Side-chain changes in a minibinder against a nitrilotriacetate monooxygenase component B-like protein

The target is a nitrilotriacetate monooxygenase component B-like protein from Roseobacteraceae. Its site spans helices, strands and loops, mixing arginine-rich polar surface with nonpolar patches.

Target sequence: MTAQDLTMTTLTDDFRTSLRLCAASISLVTARDETGGWHGMAVTSSGSLSMEPPSMMVAINRTASIHPVILRNGRFALNLMGEDRLDLLERFSRSDMRDQRFVPGEWTDAVGGVPALKDALSTHICSVVERHDFGTHTVFFGAVEDVILPRTDQATAPILWLNGARASVATPLTD

Starting binder, 68 residues: STEELVDAQLKFIKGEGTFDELAEQFLENGLGSAEKIEKFRELSKEDPNFKEAFIDEQDFEDFEFYKL

Here is the predicted structure of the unmutated complex.
């Protein structure tokens, strides 16, 4: 092992540690394939981009099964998860629960047939307008086609991810 | 190329391609290693549902999410 190899190992470990210090919300990215099948995965890599136009971005590993679906269909949804749906996060995080992810009645067809979670905190339906590959991931830039706000109150906090585990907000914010 | 990778991934999802064809495209695109691919072959022998989850990012130890 060279000195450069040891330096890269330390960098990677420090990078992983630093990322675990960043709290993030969890969304389910969802898409529909050419046969009408639904795909999804949990992500912490989504974020807002621009207000003009309204736009979101998400980074997707090129080995993930949803990657080719988004790339070919050109449309995806970002479903922000509330802390009352940890059961759903588990189903989308375990490979042995893949067949249990899209339970009938929990999802609706949104624009372009993309699955939208009926009880998400919010759902953004996005049309891919640009993509850039870097390293192991593709960053998709999506123009927002629709915003779905299915809940009538704001009592449920989003799931927070911190240090490789779920976290919660210590004190709810009031208007 | 990204197009060749995506073609192989979609064929595999449809059941029309082989694991070896998909694995070759992963390696040609710098995604994974021969060691990781062999680990997945062994796991697929032990779990009849593993094939369906192979491409899922969570099964590569990287939650995109760095939880690992």
């Amino acid at each position: 092992m060279t000195a450069q190899d040891l330096t890269m190992t330390t960098l990677t470990d420090d990078f992983r540690t630093s990322l675990r210090l960043c709290a993030a919300s969890i969304s389910l990215v969802t898409a529909r394939d050419e046969t009408g099948g639904w795909h999804g995965m949990a992500v912490t890599s989504s974020g807002s981009l621009s207000m003009e136009p309204p736009s979101m971005m998400v980074a997707i590993n090129r080995t993930a099964s949803i990657h080719p679906v988004i790339l070919r269909n050109g449309r995806f949804a970002l479903n922000l998860m509330g802390e009352d749906r940890l059961d759903l996060l588990e189903r989308f995080s375990r490979s042995d629960m893949r067949d249990q992810r899209f339970v009938p009645g929990e999802w609706t067809d949104a624009v372009g047939g993309v699955p939208a979670l009926k009880d998400a905190l919010s759902t953004h339906i996005c049309s891919v307008v640009e993509r850039h590959d870097f390293g192991t991931h593709t960053v998709f830039f999506g123009a927002v086609e629709d915003v779905i706000l299915p809940r009538t109150d704001q009592a449920t906090a989003p799931i927070l991810w911190l240090n490789g585990a779920r976290a919660s907000v210590a004190t709810p914010l009031t208007d | 190329s990204t197009e060749e990778l995506v073609d192989a991934q979609l064929k595999f999802i449809k059941g029309e391609g082989t694991f070896d064809e998909l694995a070759e495209q992963f390696l040609e695109n710098g995604l994974g290693s021969a060691e990781k691919i062999e680990k997945f072959r062994e796991l697929s022998k032990e779990d009849p549902n593993f094939k369906e989850a192979f491409i899922d990012e969570q099964d590569f130890e990287d939650f995109e999410f760095y939880k690992l």

The binder's first helix lies against target Pro68, Leu71 and Arg72. Its fourth helix and tail run from target Ser65, Arg98 and Arg101 toward target Trp161 and Arg20. All structures and binding effects are computed rather than measured. Each trial is compared with the working design, the best so far, and residues belong to the binder unless assigned to the target.

Trial 1 combines Gln9→Leu and Glu57→Tyr. Gln9, in the first helix, hydrogen-bonds to the backbone of target Arg62 and rests against target Pro68, while Glu57, in the fourth, has no steady contact. The predicted verdict is destabilizing for binding, and the variant cannot be placed reliably. Leucine's inability to form that hydrogen bond may contribute.

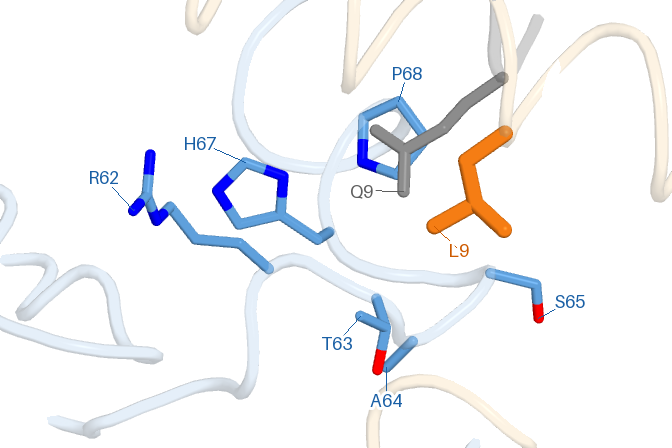
Gln9→Leu near target Arg62 and Pro68, with the old side chain gray, the new one orange and target residues blue. Each close-up shows one of several predicted models, with close polar atoms joined by dashes; the description keeps to bonds found in a majority of the models.

Trial 2 pairs Ile55→Leu with Leu68→Lys. Ile55, in the fourth helix, lies against target Thr63, Ala64 and Ser65, and the terminal Leu68 hydrogen-bonds through its backbone to target Arg20. The pair greatly helps predicted binding and is carried forward. Leu55 only grazes target Ser65, as Lys68 does target Arg20, but Asp56 and Phe60 gain contacts with target Ser95, and Phe63 with target Leu89. The benefit may come from better seating of the whole helix.

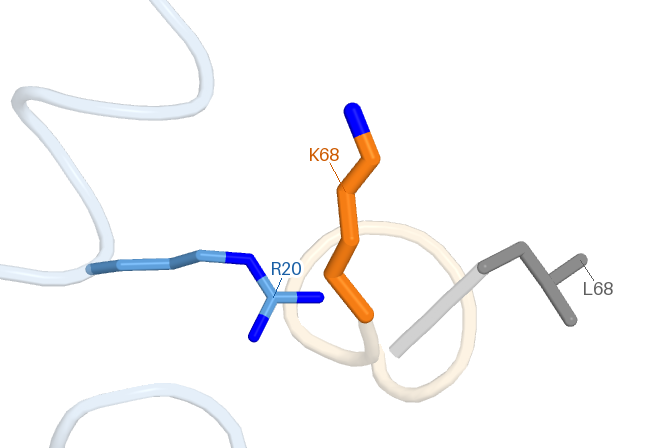
Leu68→Lys beside target Arg20.

Trial 3 makes Phe26→Thr and Asp59→Trp. Phe26, in the second helix, touches target Thr63, and Asp59, in the fourth, hydrogen-bonds to the backbone and side chain of target Ser65. The changes make modelled binding much weaker, leaving no dependable bound arrangement. Replacing a small hydrogen-bond acceptor with a bulky ring is a plausible cause, as is losing the phenylalanine.

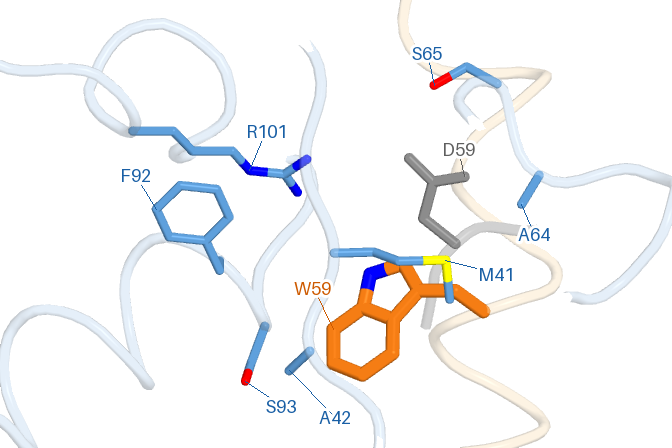
Asp59→Trp among target Met41, Ser65 and Arg101.

Trial 4 combines Glu57→Tyr and Lys68→Leu. Glu57 has no steady partner, and Lys68 brushes target Arg20. According to the prediction, the binder becomes far worse at holding the target, and its placement is uncertain. The lysine's slight contact does not explain this, and the tyrosine could equally be responsible.

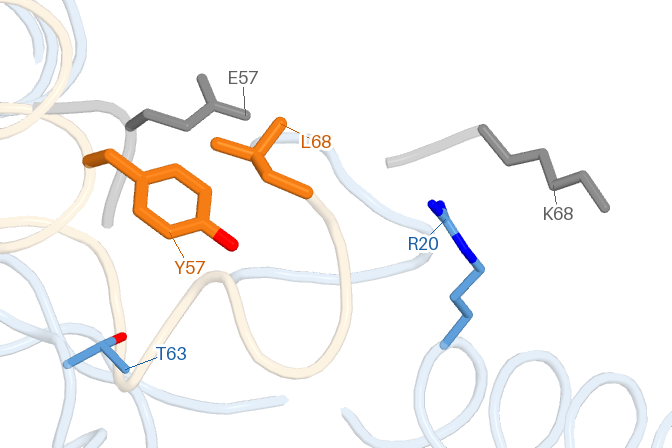
Lys68→Leu and Glu57→Tyr with target Arg20 and Thr63.

Trial 5 introduces Val6→Trp and Phe65→Ile. Val6, in the first helix, nestles against target Pro68, Leu71 and Arg72, while Phe65, in the fourth, meets target Arg16 and Leu19. The computed effect is strongly destabilizing for binding, with no well-defined complex. Tryptophan may be too large for the valine's space, and isoleucine may poorly replace the flat ring.

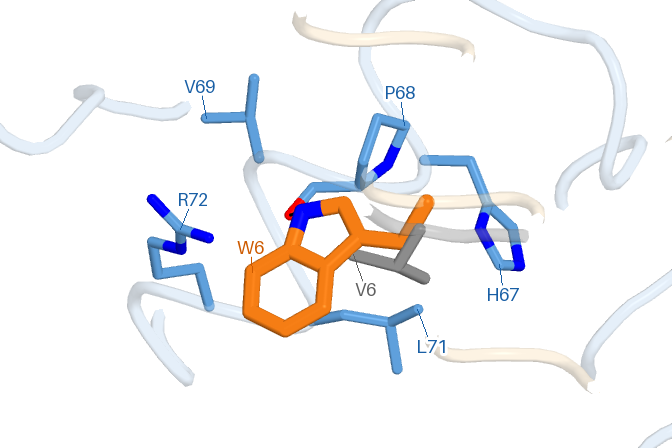
Val6→Trp beside target Pro68, Leu71 and Arg72.

Trial 6 pairs Glu3→Tyr with Val6→Trp. Glu3 forms a salt bridge with target Arg72, on the same patch that holds Val6. This combination badly hurts predicted binding and again yields no reliable placement. Two large losses sharing Trp6 suggest crowding there, although neither isolates it.

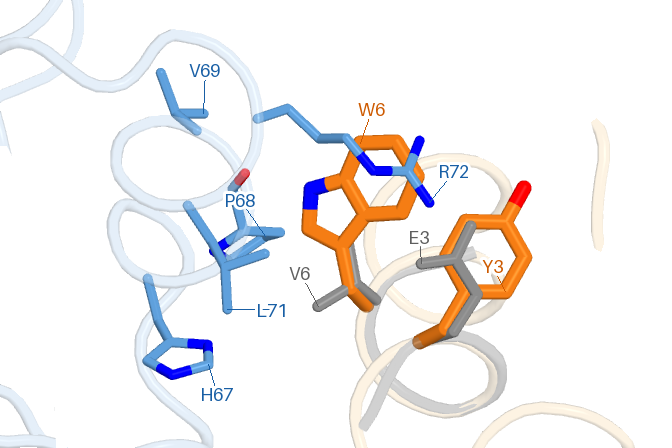
Val6→Trp and Glu3→Tyr near target Pro68, Leu71 and Arg72.

Trial 7 makes Leu31→Gln and Tyr66→Leu. The loop residue Leu31 touches target Arg62, Thr63 and Thr136. Tyr66, late in the fourth helix, lies on target Leu19, and its backbone hydrogen-bonds to target Arg20 and Gly164. The changes make predicted binding weaker. The new residues keep these partners except target Thr136 and Gly164, suggesting a less complete fit at both positions.

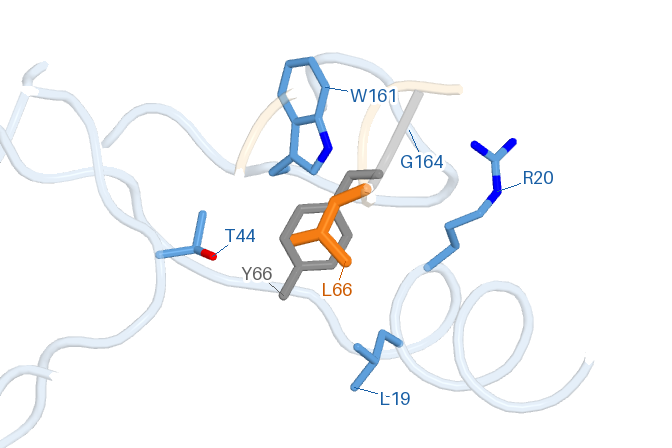
Tyr66→Leu with target Leu19, Arg20 and Gly164.

Trial 8 combines Thr2→Asn and Tyr66→Ser. Thr2 hydrogen-bonds to target Asp133, and Tyr66 has the contacts just described. The binder is predicted to hold the target far less well. Asn2 keeps its bond and adds one to target Arg62, whereas Ser66 trades the tyrosine's contacts for a hydrogen bond to target Trp161. Serine is probably too small and polar to cover target Leu19.

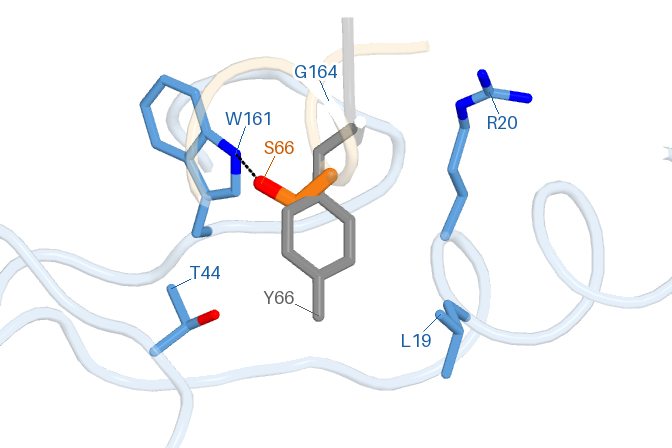
Tyr66→Ser with target Leu19, Arg20 and Trp161.

Trial 9 introduces Leu5→Ala and Phe63→Trp. Leu5 grazes target Arg62, and Phe63, in the fourth helix, sits among target Ile26, Leu89 and Trp161. The modelled verdict is destabilizing for binding. Ala5 has no steady contact, and Trp63 meets target Ala42 instead, while hydrogen bonds to target Asp133 and Ser95 disappear elsewhere. The larger ring may not fit the original nonpolar patch.

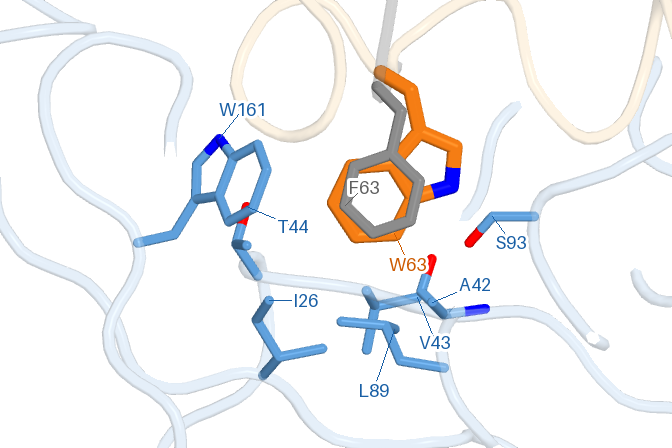
Phe63→Trp among target Ile26, Ala42, Leu89 and Trp161.

Trial 10 pairs Glu3→Leu with Ser44→Glu. Glu3 bridges to target Arg72, while Ser44, in the third helix, has no steady contact. The pair helps predicted binding and joins the working design. Neither new residue steadily touches the target, so the contacts leave the gain unexplained, but the Glu3 salt bridge appears dispensable.

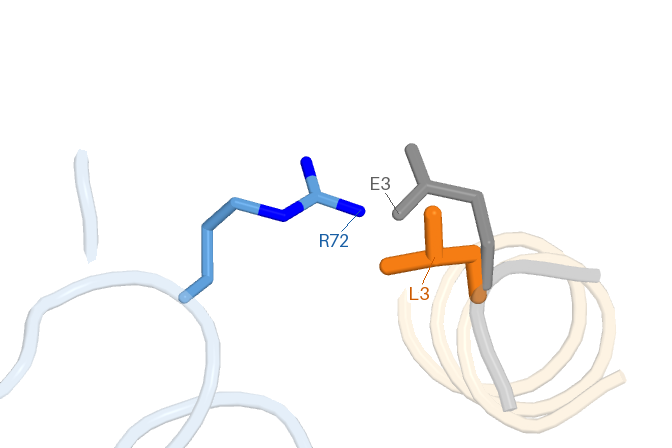
Glu3→Leu near target Arg72.

Trial 11 makes Asp62→Thr and Lys67→Val, both in the fourth helix. Asp62 hydrogen-bonds to target Asn61 and His137, and Lys67 lightly touches target Ser93, Trp161 and Gly164. The changes make computed binding much weaker, and no trustworthy arrangement emerges. Threonine may be unable to serve both of the carboxylate's partners, though valine could also contribute.

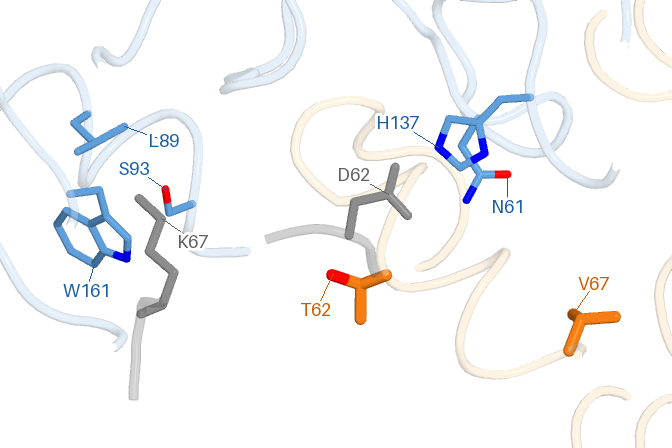
Asp62→Thr and Lys67→Val with target Asn61, His137 and Trp161.

Trial 12 combines Leu5→Val and Lys67→Ile, replacing residues in glancing contact with target Arg62 and the target Trp161 region, respectively. According to the prediction, the binder's hold becomes far worse. Val5 loses contact, while Ile67 presses against target Ala42, Thr44 and Trp161 and forms a backbone hydrogen bond to the last. These gains may come at other residues' expense, since Phe63 leaves target Ile26 and Asn29 loses its bond to target Arg62.

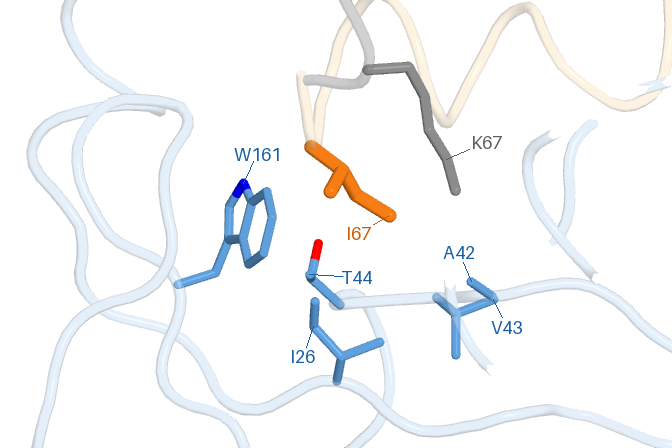
Lys67→Ile beside target Ala42, Thr44 and Trp161.

Trial 13 introduces Gly32→Met and Lys67→Met. Gly32, in a loop, has no steady contact, and Lys67 skims the target Trp161 region. The predicted effect is stabilizing for binding, and both changes are kept. Met32 finds no steady partner, but Met67 lies against target Trp161 and hydrogen-bonds through its backbone to target Arg20. A flexible, unbranched nonpolar chain may suit this spot better than valine or isoleucine, although its effect is not isolated.

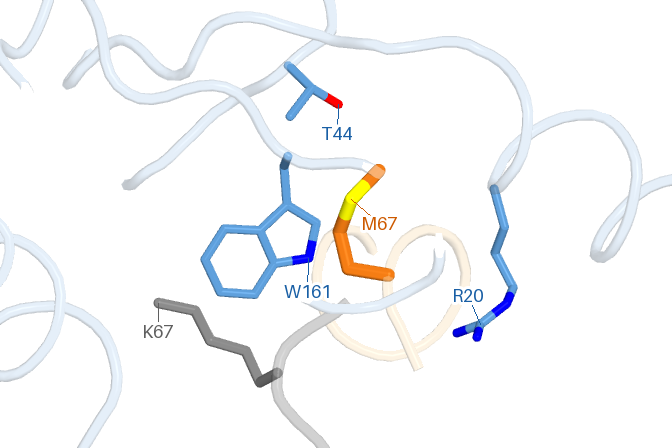
Lys67→Met with target Arg20, Thr44 and Trp161.

Trial 14 pairs Lys14→Tyr with Asp56→Glu. Lys14, in the first helix, forms a salt bridge with target Glu34. Asp56 bridges to target Arg98 and Arg101 and hydrogen-bonds to target Ser95. The pair severely hurts modelled binding. Tyr14 hydrogen-bonds to target Asp33 and His39, while Glu56 merely rests against target Ser95 and Arg98. The lost salt bridges are a likely cause, and position 56 seems to need aspartate's length as well as its charge.

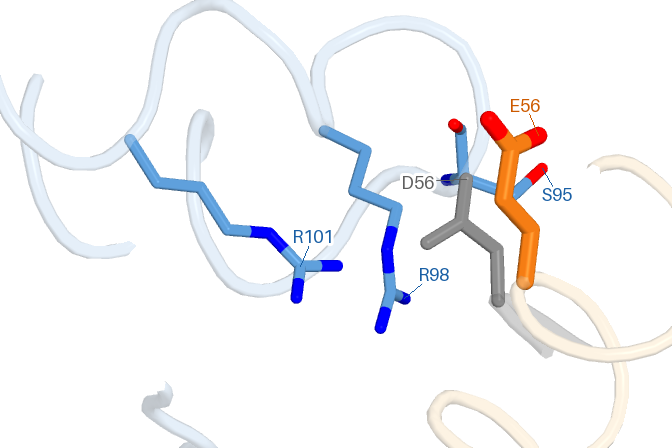
Asp56→Glu beside target Ser95, Arg98 and Arg101.

Trial 15 makes Glu46→Lys and Leu55→Ile. Glu46, in the third helix, has no steady contact, and Leu55 lies on target Ser65. Predicted binding is about the same, and the working design stands. Lys46 remains unengaged and Ile55 grazes target Ser65. Tolerance of this reversal hints that Lys68 matters more in trial 2, though the surrounding sequence now differs.

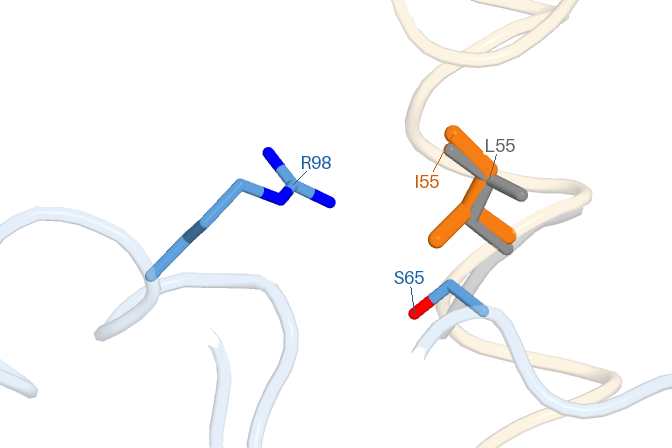
Leu55→Ile near target Ser65 and Arg98.

Trial 16 combines Leu5→Phe and Lys68→Arg. Leu5 brushes target Arg62, and the Lys68 backbone hydrogen-bonds to target Arg20. The binder is expected to be much worse at holding the target. Yet Phe5 settles against target Arg62, Arg68 keeps the backbone bond, and Met67 reaches target Thr44. These contacts do not account for the loss.

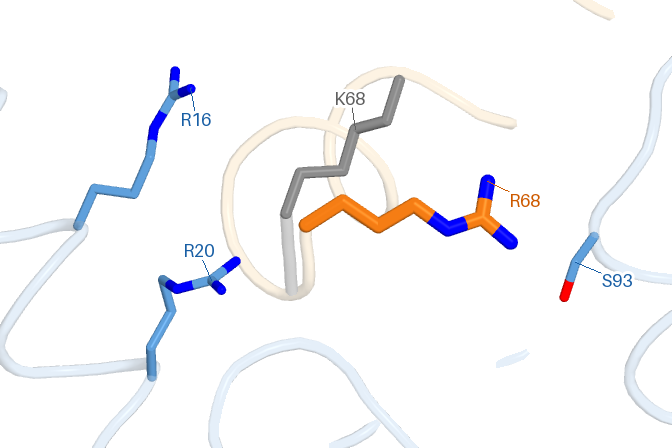
Lys68→Arg with target Arg16, Arg20 and Ser93.

Trial 17 introduces Leu10→Arg and Phe60→Trp. Leu10, in the first helix, rests on target Pro68 and Arg72, and Phe60, in the fourth, on target Ser93 and Arg94. The computed verdict is strongly destabilizing for binding. Arg10 gains a salt bridge to target Glu34 but leaves target Pro68 and brings positive charge beside target Arg72. Trp60 retains only target Ser93, and Asp56 loses its hydrogen bond to target Ser95. Charge repulsion and poorer packing may both contribute.

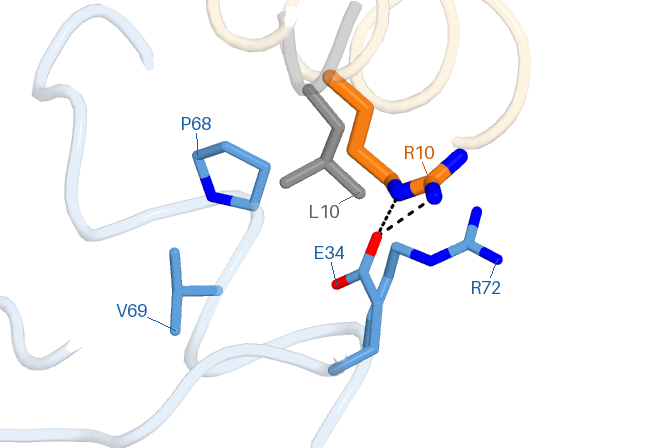
Leu10→Arg among target Glu34, Pro68 and Arg72.

The best design overall comes from trial 13 and is predicted to bind far better than the start, with a confidently modelled interface. It carries Glu3→Leu, Gly32→Met, Ser44→Glu, Ile55→Leu, Lys67→Met and Leu68→Lys.

Final sequence: STLELVDAQLKFIKGEGTFDELAEQFLENGLMSAEKIEKFRELEKEDPNFKEAFLDEQDFEDFEFYMK

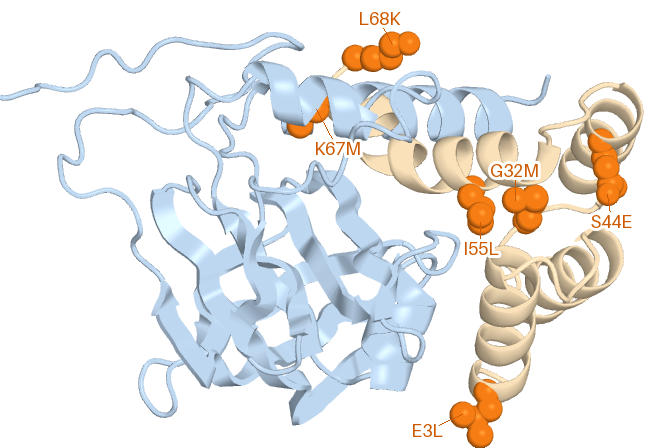
The final complex, with the target pale blue, the binder pale orange and side chains that differ from the start as orange spheres.

Because changes come in pairs, preferences at single positions remain inferences. On the first helix, the predictions favor modestly sized nonpolar residues at 6 and 10 against target Pro68, and a glutamine at 9 bonding to the backbone of target Arg62. Asp7 and Lys14 flank these with charges complementary to target Arg72 and Glu34, while Phe26 and Leu31 cover target Thr63.

On the fourth helix, the predictions favor short acidic side chains: Asp56 for target Arg98 and Arg101, Asp59 for target Ser65, and Asp62 for target Asn61 and His137. Aromatic rings supply packing, with Phe60 on target Ser93 and Arg94, Phe63 on target Ile26 and Trp161, and Phe65 and Tyr66 along the target helix bearing Phe15 and Leu19. Methionine at 67 and lysine at 68 are the favored ending, and position 55 accepts leucine or isoleucine. The predictions argue against tryptophan at 6, 59, 60 or 63, tyrosine at 57, serine at 66, branched side chains at 67, a longer acid at 56, and positive charge beside target Arg72.